Interviewer: The target is a bacterial DUF1491 family protein.

Its sequence is: MSDRLPVHIQIDAVLKKCTESGVFFYVPQRGDPHTGTILLKVSDTKGQCKLLSQMRDMDDNLTWFNVLGADIVADADADSYITQSKNIDPDQWIIEIEDASLQNPFDLG

The starting nanobody, numbered sequentially along its chain, is: QVQLVESGGGLVQPGGSLRLSCVDSRSLLPFGINNWYRQAPGKERELVAALIGSNNTEYADSVKGRFTISRDNAKNTVYLQMRDLKPEDTAVYYCNLRLRSRSGEGPWGQGTQVTVSS

Co-folded model of the target and the binder:
């Protein structure tokens, strides 16, 4: 493995920036603090969002994927997926952010 | 308890095509990484193709351009379409569902035999 920080430290840093910027967030599920991956919803608060999952590719690199295939999806579809994921993978971190820019705050490495 | 069932293997001539199927009775395929592995006699099991989410695919270099992974959620089935088959593709093929945060692979099913021979 590389020199990557434990995931809980990365999450704490990003969520601190959200607090400082007045960006609302919610953490429906806390995952494994060291090795958990992140399922991230970024909502525009107008019924649309991005739903992104952090996964390791075949080269063992952490990358972000549009888990439902499309870059922008309806909140209802994302929420259904999140609800089902909570019942399936308890080690996964689930984080929801309200940001009209739909930017992924974790995609800086 | 067996939850993934592979089928569609067989004997085929070099250059031929086969489509393998993997049915998931629990309907969990969209929530993890769908993988195809293969194991030839005397060799280690190797990852051949991965489908991540709805449309993110990765392939081993030895099969790029010849194999295609896809999924039909309505049928709870993931497919491996194999084209331009070669004798070195001869193996037992296994499908696998890996949850995103979990390590470990298995349990393994019986797999489906693909034999490429003249």
């Amino acid at each position: 493995m590389s020199d990557r920080l434990p995931v809980h430290i990365q999450i704490d840093a990003v969520l601190k920036k959200c607090t400082e910027s007045g960006v609302f967030f919610y953490v429906p599920q806390r995952g494994d603090p060291h090795t958990g991956t992140i399922l991230l919803k970024v909502s525009d608060t107008k019924g649309q969002c991005k739903l992104l999952s952090q996964m390791r590719d075949m080269d063992d690199n952490l990358t972000w994927f549009n888990v439902l295939g499309a870059d922008i999806v309806a909140d209802a579809d994302a929420d259904s997926y999140i609800t089902q994921s909570k019942n399936i993978d308890p080690d996964q971190w689930i984080i929801e952010i309200e940001d009209a820019s739909l930017q992924n705050p974790f995609d800086l490495g | 308890q067996v939850q993934l069932v592979e089928s569609g293997g067989g004997l085929v001539q070099p250059g031929g095509s086969l489509r393998l199927s993997c049915v998931d009775s629990r309907s969990l395929l969209p929530f993890g990484i769908n993988n195809w592995y293969r194991q030839a006699p005397g060799k280690e099991r190797e990852l051949v193709a991965a489908l991540i989410g709805s449309n993110n695919t990765e392939y081993a270099d030895s099969v790029k351009g010849r194999f295609t992974i896809s999924r039909d959620n309505a049928k709870n089935t993931v497919y491996l379409q194999m084209r331009d088959l070669k004798p070195e593709d001869t193996a037992v093929y296994y499908c696998n569902l890996r949850l995103r945060s979990r390590s470990g692979e298995g349990p393994w099913g019986q797999g489906t035999q693909v034999t490429v021979s003249s």

Designer: All structures and outcomes here are predicted, not measured.

Interviewer: What happens with N to W at position 56 and S to Y at position 101?

Designer: The pair is expected to hurt, so the starting nanobody remains the working design. Originally, binder N56 rests against target F65, and binder S101 hydrogen-bonds with target T37, D89 and Q92. The mutant cannot be placed reliably, and neither bulky replacement can be blamed alone.

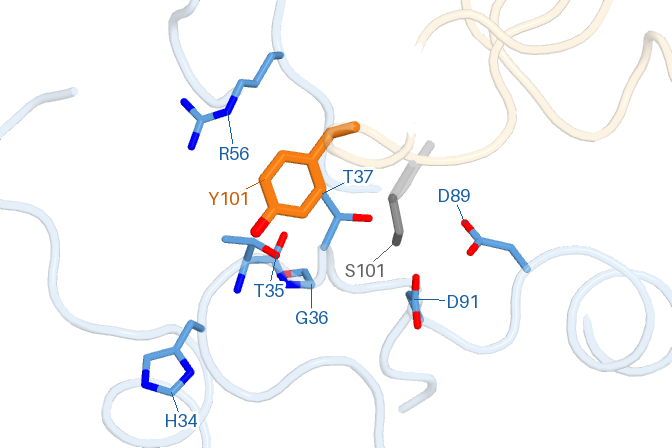
S to Y at position 101, overlaid on the earlier pose near target T37, D89 and D91, with the old side chain gray, the new orange and target residues blue. The close-ups each come from a single predicted structure, whose polar contacts are dashed; the discussion ignores those that don't recur across predictions.

Interviewer: What about E to L at position 58?

Designer: That mutant is predicted to bind worse and is dropped. Binder E58, in CDR2, touches target M58 and sits near the similarly negative D57. Leucine removes the like-charge pairing and touches both, so the contacts don't explain the loss.

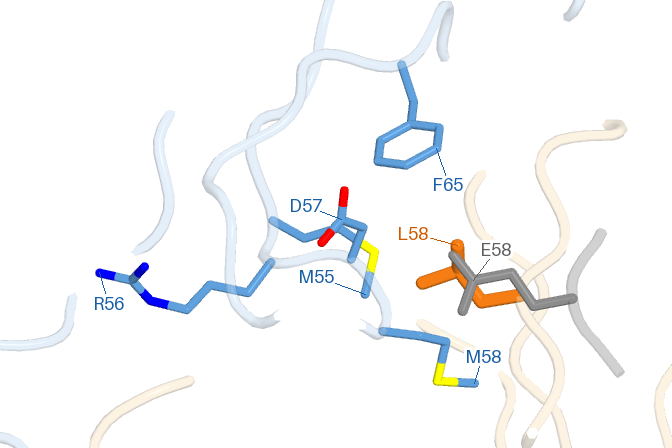
E to L at position 58, beside target D57 and M58.

Interviewer: And I to A at position 52?

Designer: It is expected to help, and becomes the working design. Alanine keeps this CDR2 position against target M55 and F65, although binder R100 loses its contact with M55. A smaller side chain may fit this hydrophobic patch more comfortably.

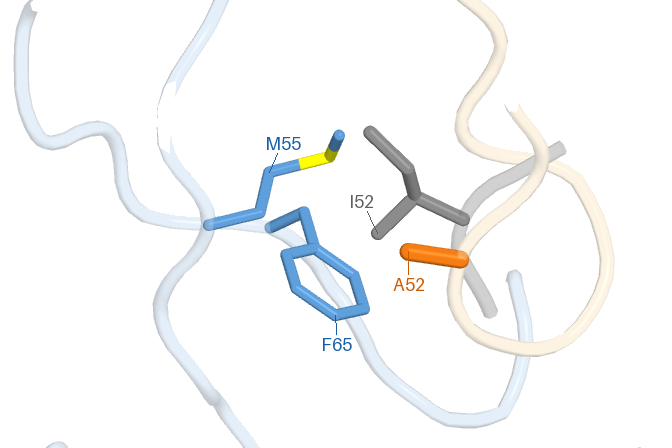
I to A at position 52, with target M55 and F65.

Interviewer: How does P to R at position 30 fare?

Designer: Predicted binding is about the same, so proline stays. This CDR1 position trades a backbone hydrogen bond to target Y81 for a hydrogen bond to Q84 on the same helix, while binder R100 loses contact with target F65. The changes may roughly cancel.

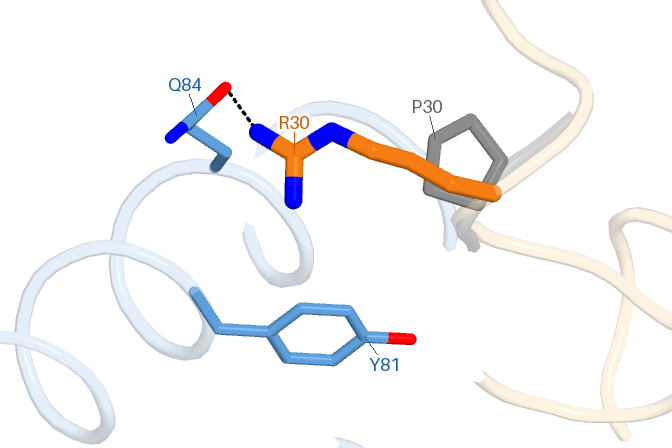
P to R at position 30, with target Y81 and Q84.

Interviewer: What does R to P at position 102 do?

Designer: The mutant is expected to be a weaker binder and is set aside. The CDR3 arginine only grazes target D89, P90 and D91, and proline only grazes target R56. However, binder L99 loses contact with target D89, and binder R100 loses both its contact with target F65 and its hydrogen bond to target Y81. Proline here may bend the loop away from those partners.

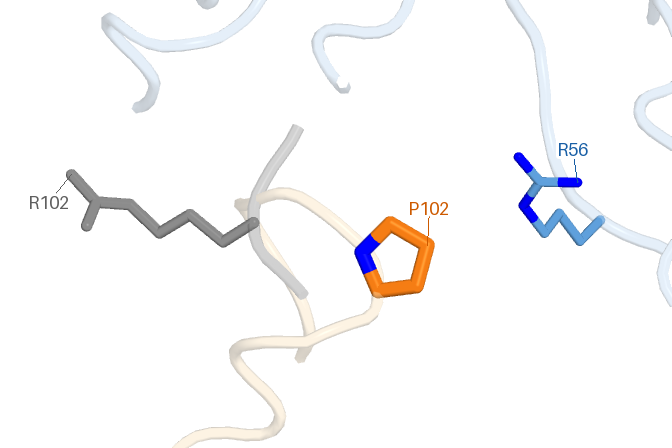
R to P at position 102 near target R56, with the old binder overlaid on the new pose.

Interviewer: How about P to L at position 30 with S to G at position 54?

Designer: Together they are predicted to bind far worse, and neither is kept. Leucine preserves the backbone bond to target Y81. Binder S54 pairs backbone to backbone with target V67 and also engages L68, whereas glycine pairs with target N66 instead. Binder S101 also loses a bond to the backbone of target D91. A shifted CDR2 is a plausible cause, but the glycine's effect is not isolated.

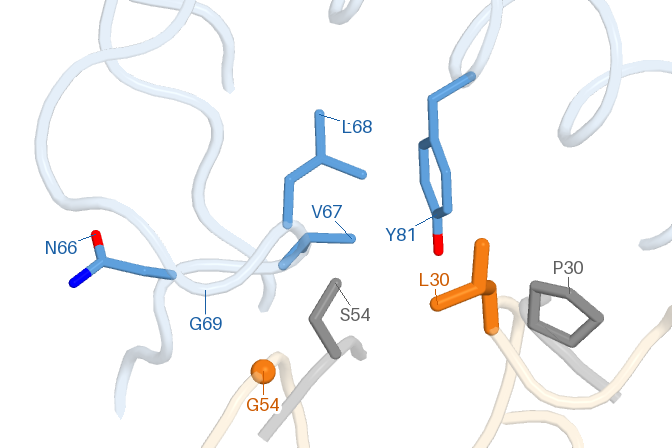
S to G at position 54 and P to L at position 30, with target N66, V67, L68 and Y81.

Interviewer: And P to S at position 30?

Designer: Serine is expected to hurt, so proline stays again. The backbone bond to target Y81 survives, but binder L99 and R100 lose contacts with target D89. The cost may be indirect. Losing proline's rigidity cannot be the whole explanation, since arginine is tolerated.

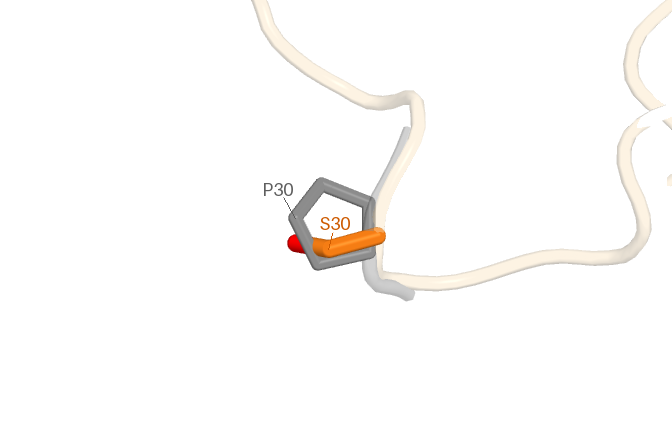
P to S at position 30, with no target residue near enough to draw.

Interviewer: What comes of S to R at position 103?

Designer: This mutant is predicted to bind better and becomes the working design. Serine has no lasting contact, while arginine reaches from CDR3 to form a salt bridge with target D60 and lie against target R56. Those gains apparently outweigh bringing two positive charges close together and losing binder S101's bond to the backbone of target D91.

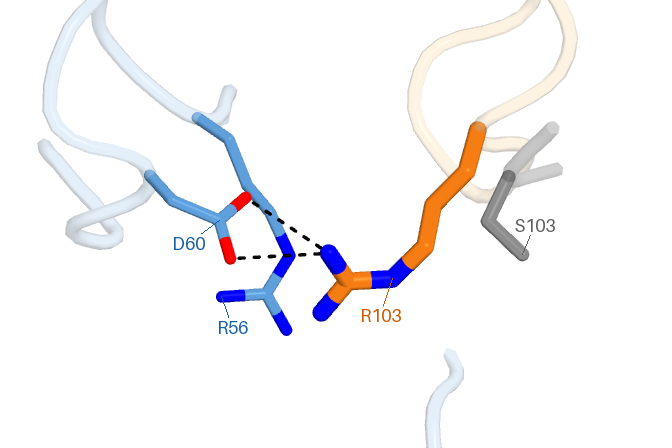
S to R at position 103, with target R56 and D60.

Interviewer: What about R to P at position 100 with G to E at position 104?

Designer: The result is expected to be a stronger binder, and both mutations join the working design. Binder R100 touches target F65 and hydrogen-bonds with Y81 and D89. Proline instead nestles against target M55, D89 and Q92. Binder I33 gains contact with target R56, and binder N56 bonds to the backbone of target N66, though binder A52 leaves target M55. Position 104 has no lasting contact either way. Proline may steady a useful loop shape, but the credit belongs to the pair.

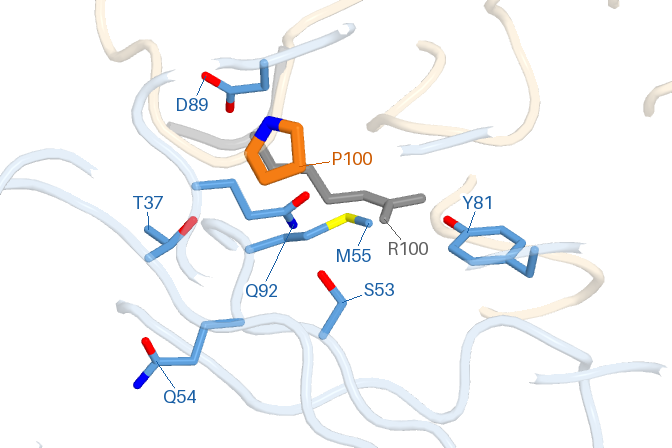
R to P at position 100, with target M55, Y81, D89 and Q92.

Interviewer: How does F to T at position 31 turn out?

Designer: It is expected to hurt badly, and phenylalanine stays. The CDR1 ring lies across target Y81, Q84, S85 and I88, but threonine reaches only Q84 and S85. Binder I33 and R98 also lose contact with target R56. This helix and its adjoining loop seem to need a broad hydrophobic surface that threonine cannot supply.

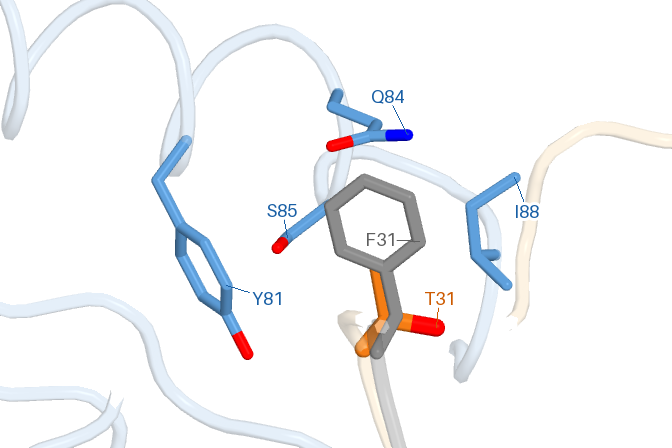
F to T at position 31, with target Y81, Q84, S85 and I88.

Interviewer: And P to R at position 30 combined with E to Q at position 58?

Designer: Expected binding hardly changes, so neither is adopted. Arginine keeps the backbone bond to target Y81 this time and adds a bond to Q84. Glutamine holds on to target M58 without the like charge near D57. Binder N56 loses its bond to target N66, perhaps offsetting any gain.

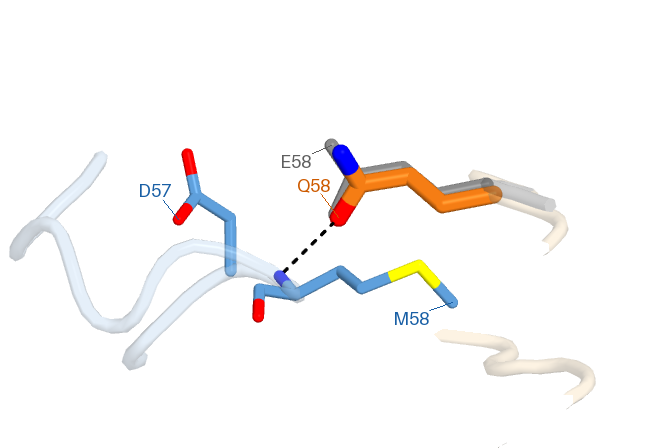
E to Q at position 58, with target D57 and M58.

Interviewer: What about S to A at position 54?

Designer: The mutant is predicted to bind about as well, and serine is retained. Alanine loses the side-chain hydrogen bond to target V67 but keeps the backbone pairing and the contact with target L68. That suggests the backbone's placement matters more than the hydroxyl.

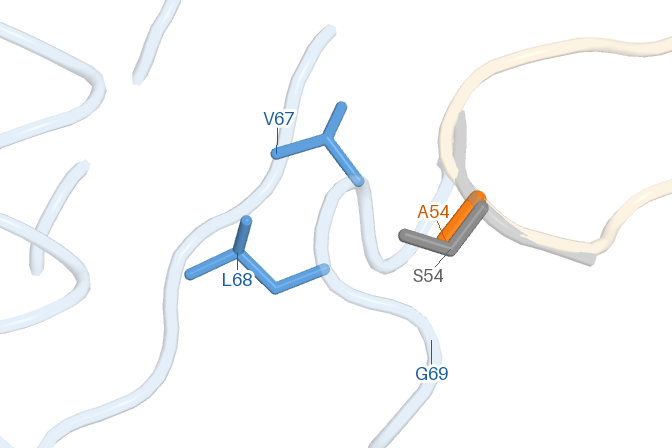
S to A at position 54, with target V67, L68 and G69.

Interviewer: What happens with S to D at position 101?

Designer: This is expected to be a far weaker binder, and it is discarded. Serine hydrogen-bonds with target T37, D89 and Q92 and rests against D91. With aspartate, no dependable pose emerges. A negative charge probably sits poorly beside target D89 and D91.

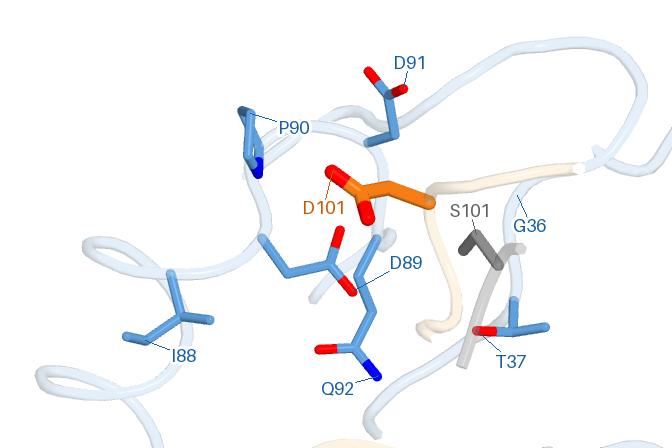
S to D at position 101, with target T37, D89, D91 and Q92.

Interviewer: And G to V at position 32 with S to Q at position 101?

Designer: That combination is predicted to bind much worse, so the working design stands. Binder position 32 goes from brushing target M55 to brushing I88. Glutamine replaces serine's hydrogen bonds with faint contacts around target T37, D89 and D91, and new bonds from binder R98 and P100 to target R56 evidently don't compensate. Glutamine may be too long for the site, though valine could contribute.

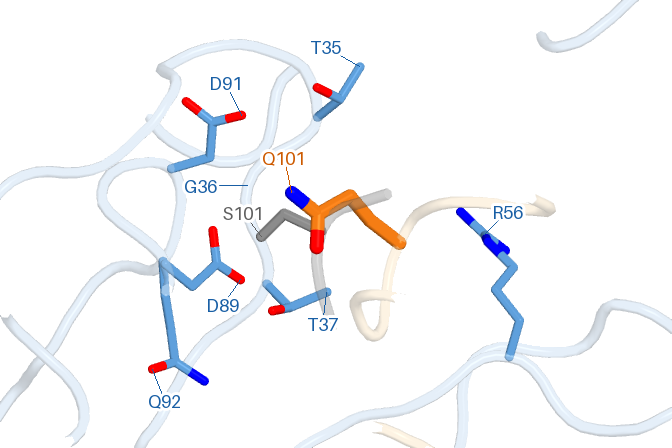
S to Q at position 101, with target T35, T37, R56, D89 and D91.

Interviewer: What does E to Q at position 58 do alone?

Designer: It is expected to make little difference and is not carried forward. Both residues touch target M58 and bond to its backbone, while binder S101 loses a bond to target Q92 in the mutant. Since neither glutamine nor leucine helps, repulsion from target D57 seems a minor burden.

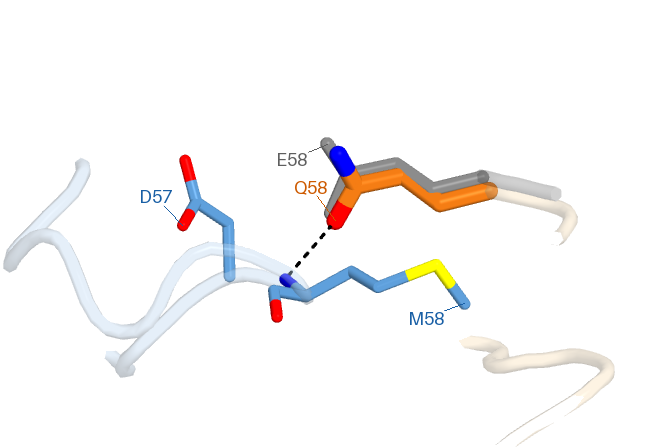
E to Q at position 58, beside target D57 and M58.

Interviewer: How about E to D at position 105?

Designer: Predicted binding stays about level, and glutamate remains. Neither side chain makes lasting contact from this CDR3 position. Binder P100 gains a backbone bond to target T37, while binder R98 loses its contact with target R56 and its salt bridge to D60, possibly an even trade.

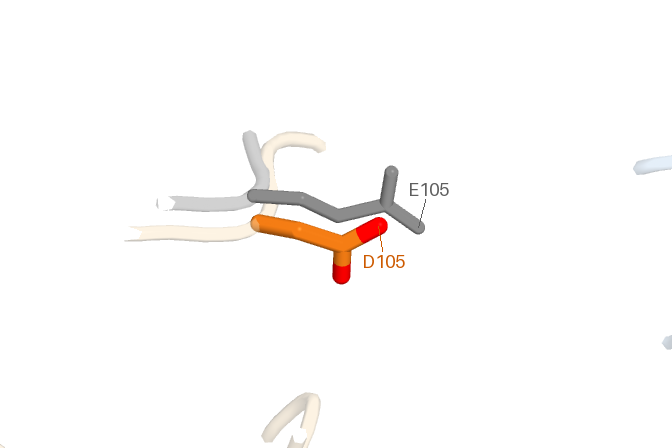
E to D at position 105, with no target residue near enough to draw.

Interviewer: Which design comes out best overall?

Designer: The one carrying I to A at position 52, R to P at position 100, S to R at position 103 and G to E at position 104. It is predicted to bind far better than the start, with a confidently modelled interface.

Its sequence is: QVQLVESGGGLVQPGGSLRLSCVDSRSLLPFGINNWYRQAPGKERELVAALAGSNNTEYADSVKGRFTISRDNAKNTVYLQMRDLKPEDTAVYYCNLRLPSRREEGPWGQGTQVTVSS

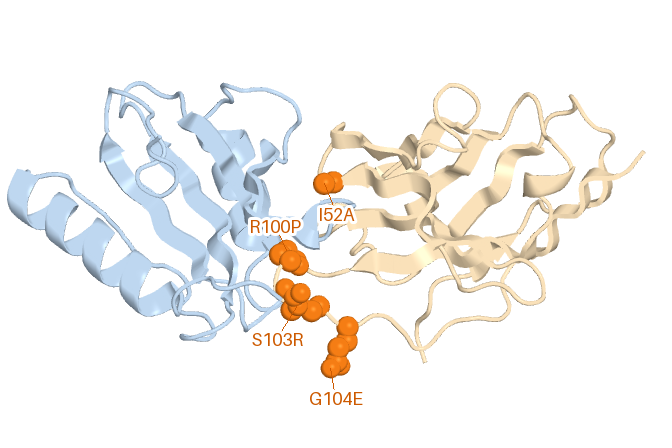
The whole final complex, with the target pale blue, the binder pale orange and side chains that differ from the start as orange spheres.

Interviewer: What does this target want from a binder?

Designer: The predictions favor a large hydrophobic ring at binder position 31, against target Y81 and I88, and a small, neutral hydrogen-bonding serine at 101, among target T37, D89 and Q92. In CDR2, they favor a compact alanine at 52 against target F65, serine or alanine at 54 for backbone pairing with target V67, and glutamate or glutamine at 58 beside target M58. In CDR3, they favor arginine at 103 reaching target D60, and proline at 100 together with glutamate at 104.

They disfavor serine at 30, threonine at 31, leucine at 58, aspartate at 101 and proline at 102. Glycine at 54 and bulky residues at 101 also look risky, though that evidence comes only from paired mutations.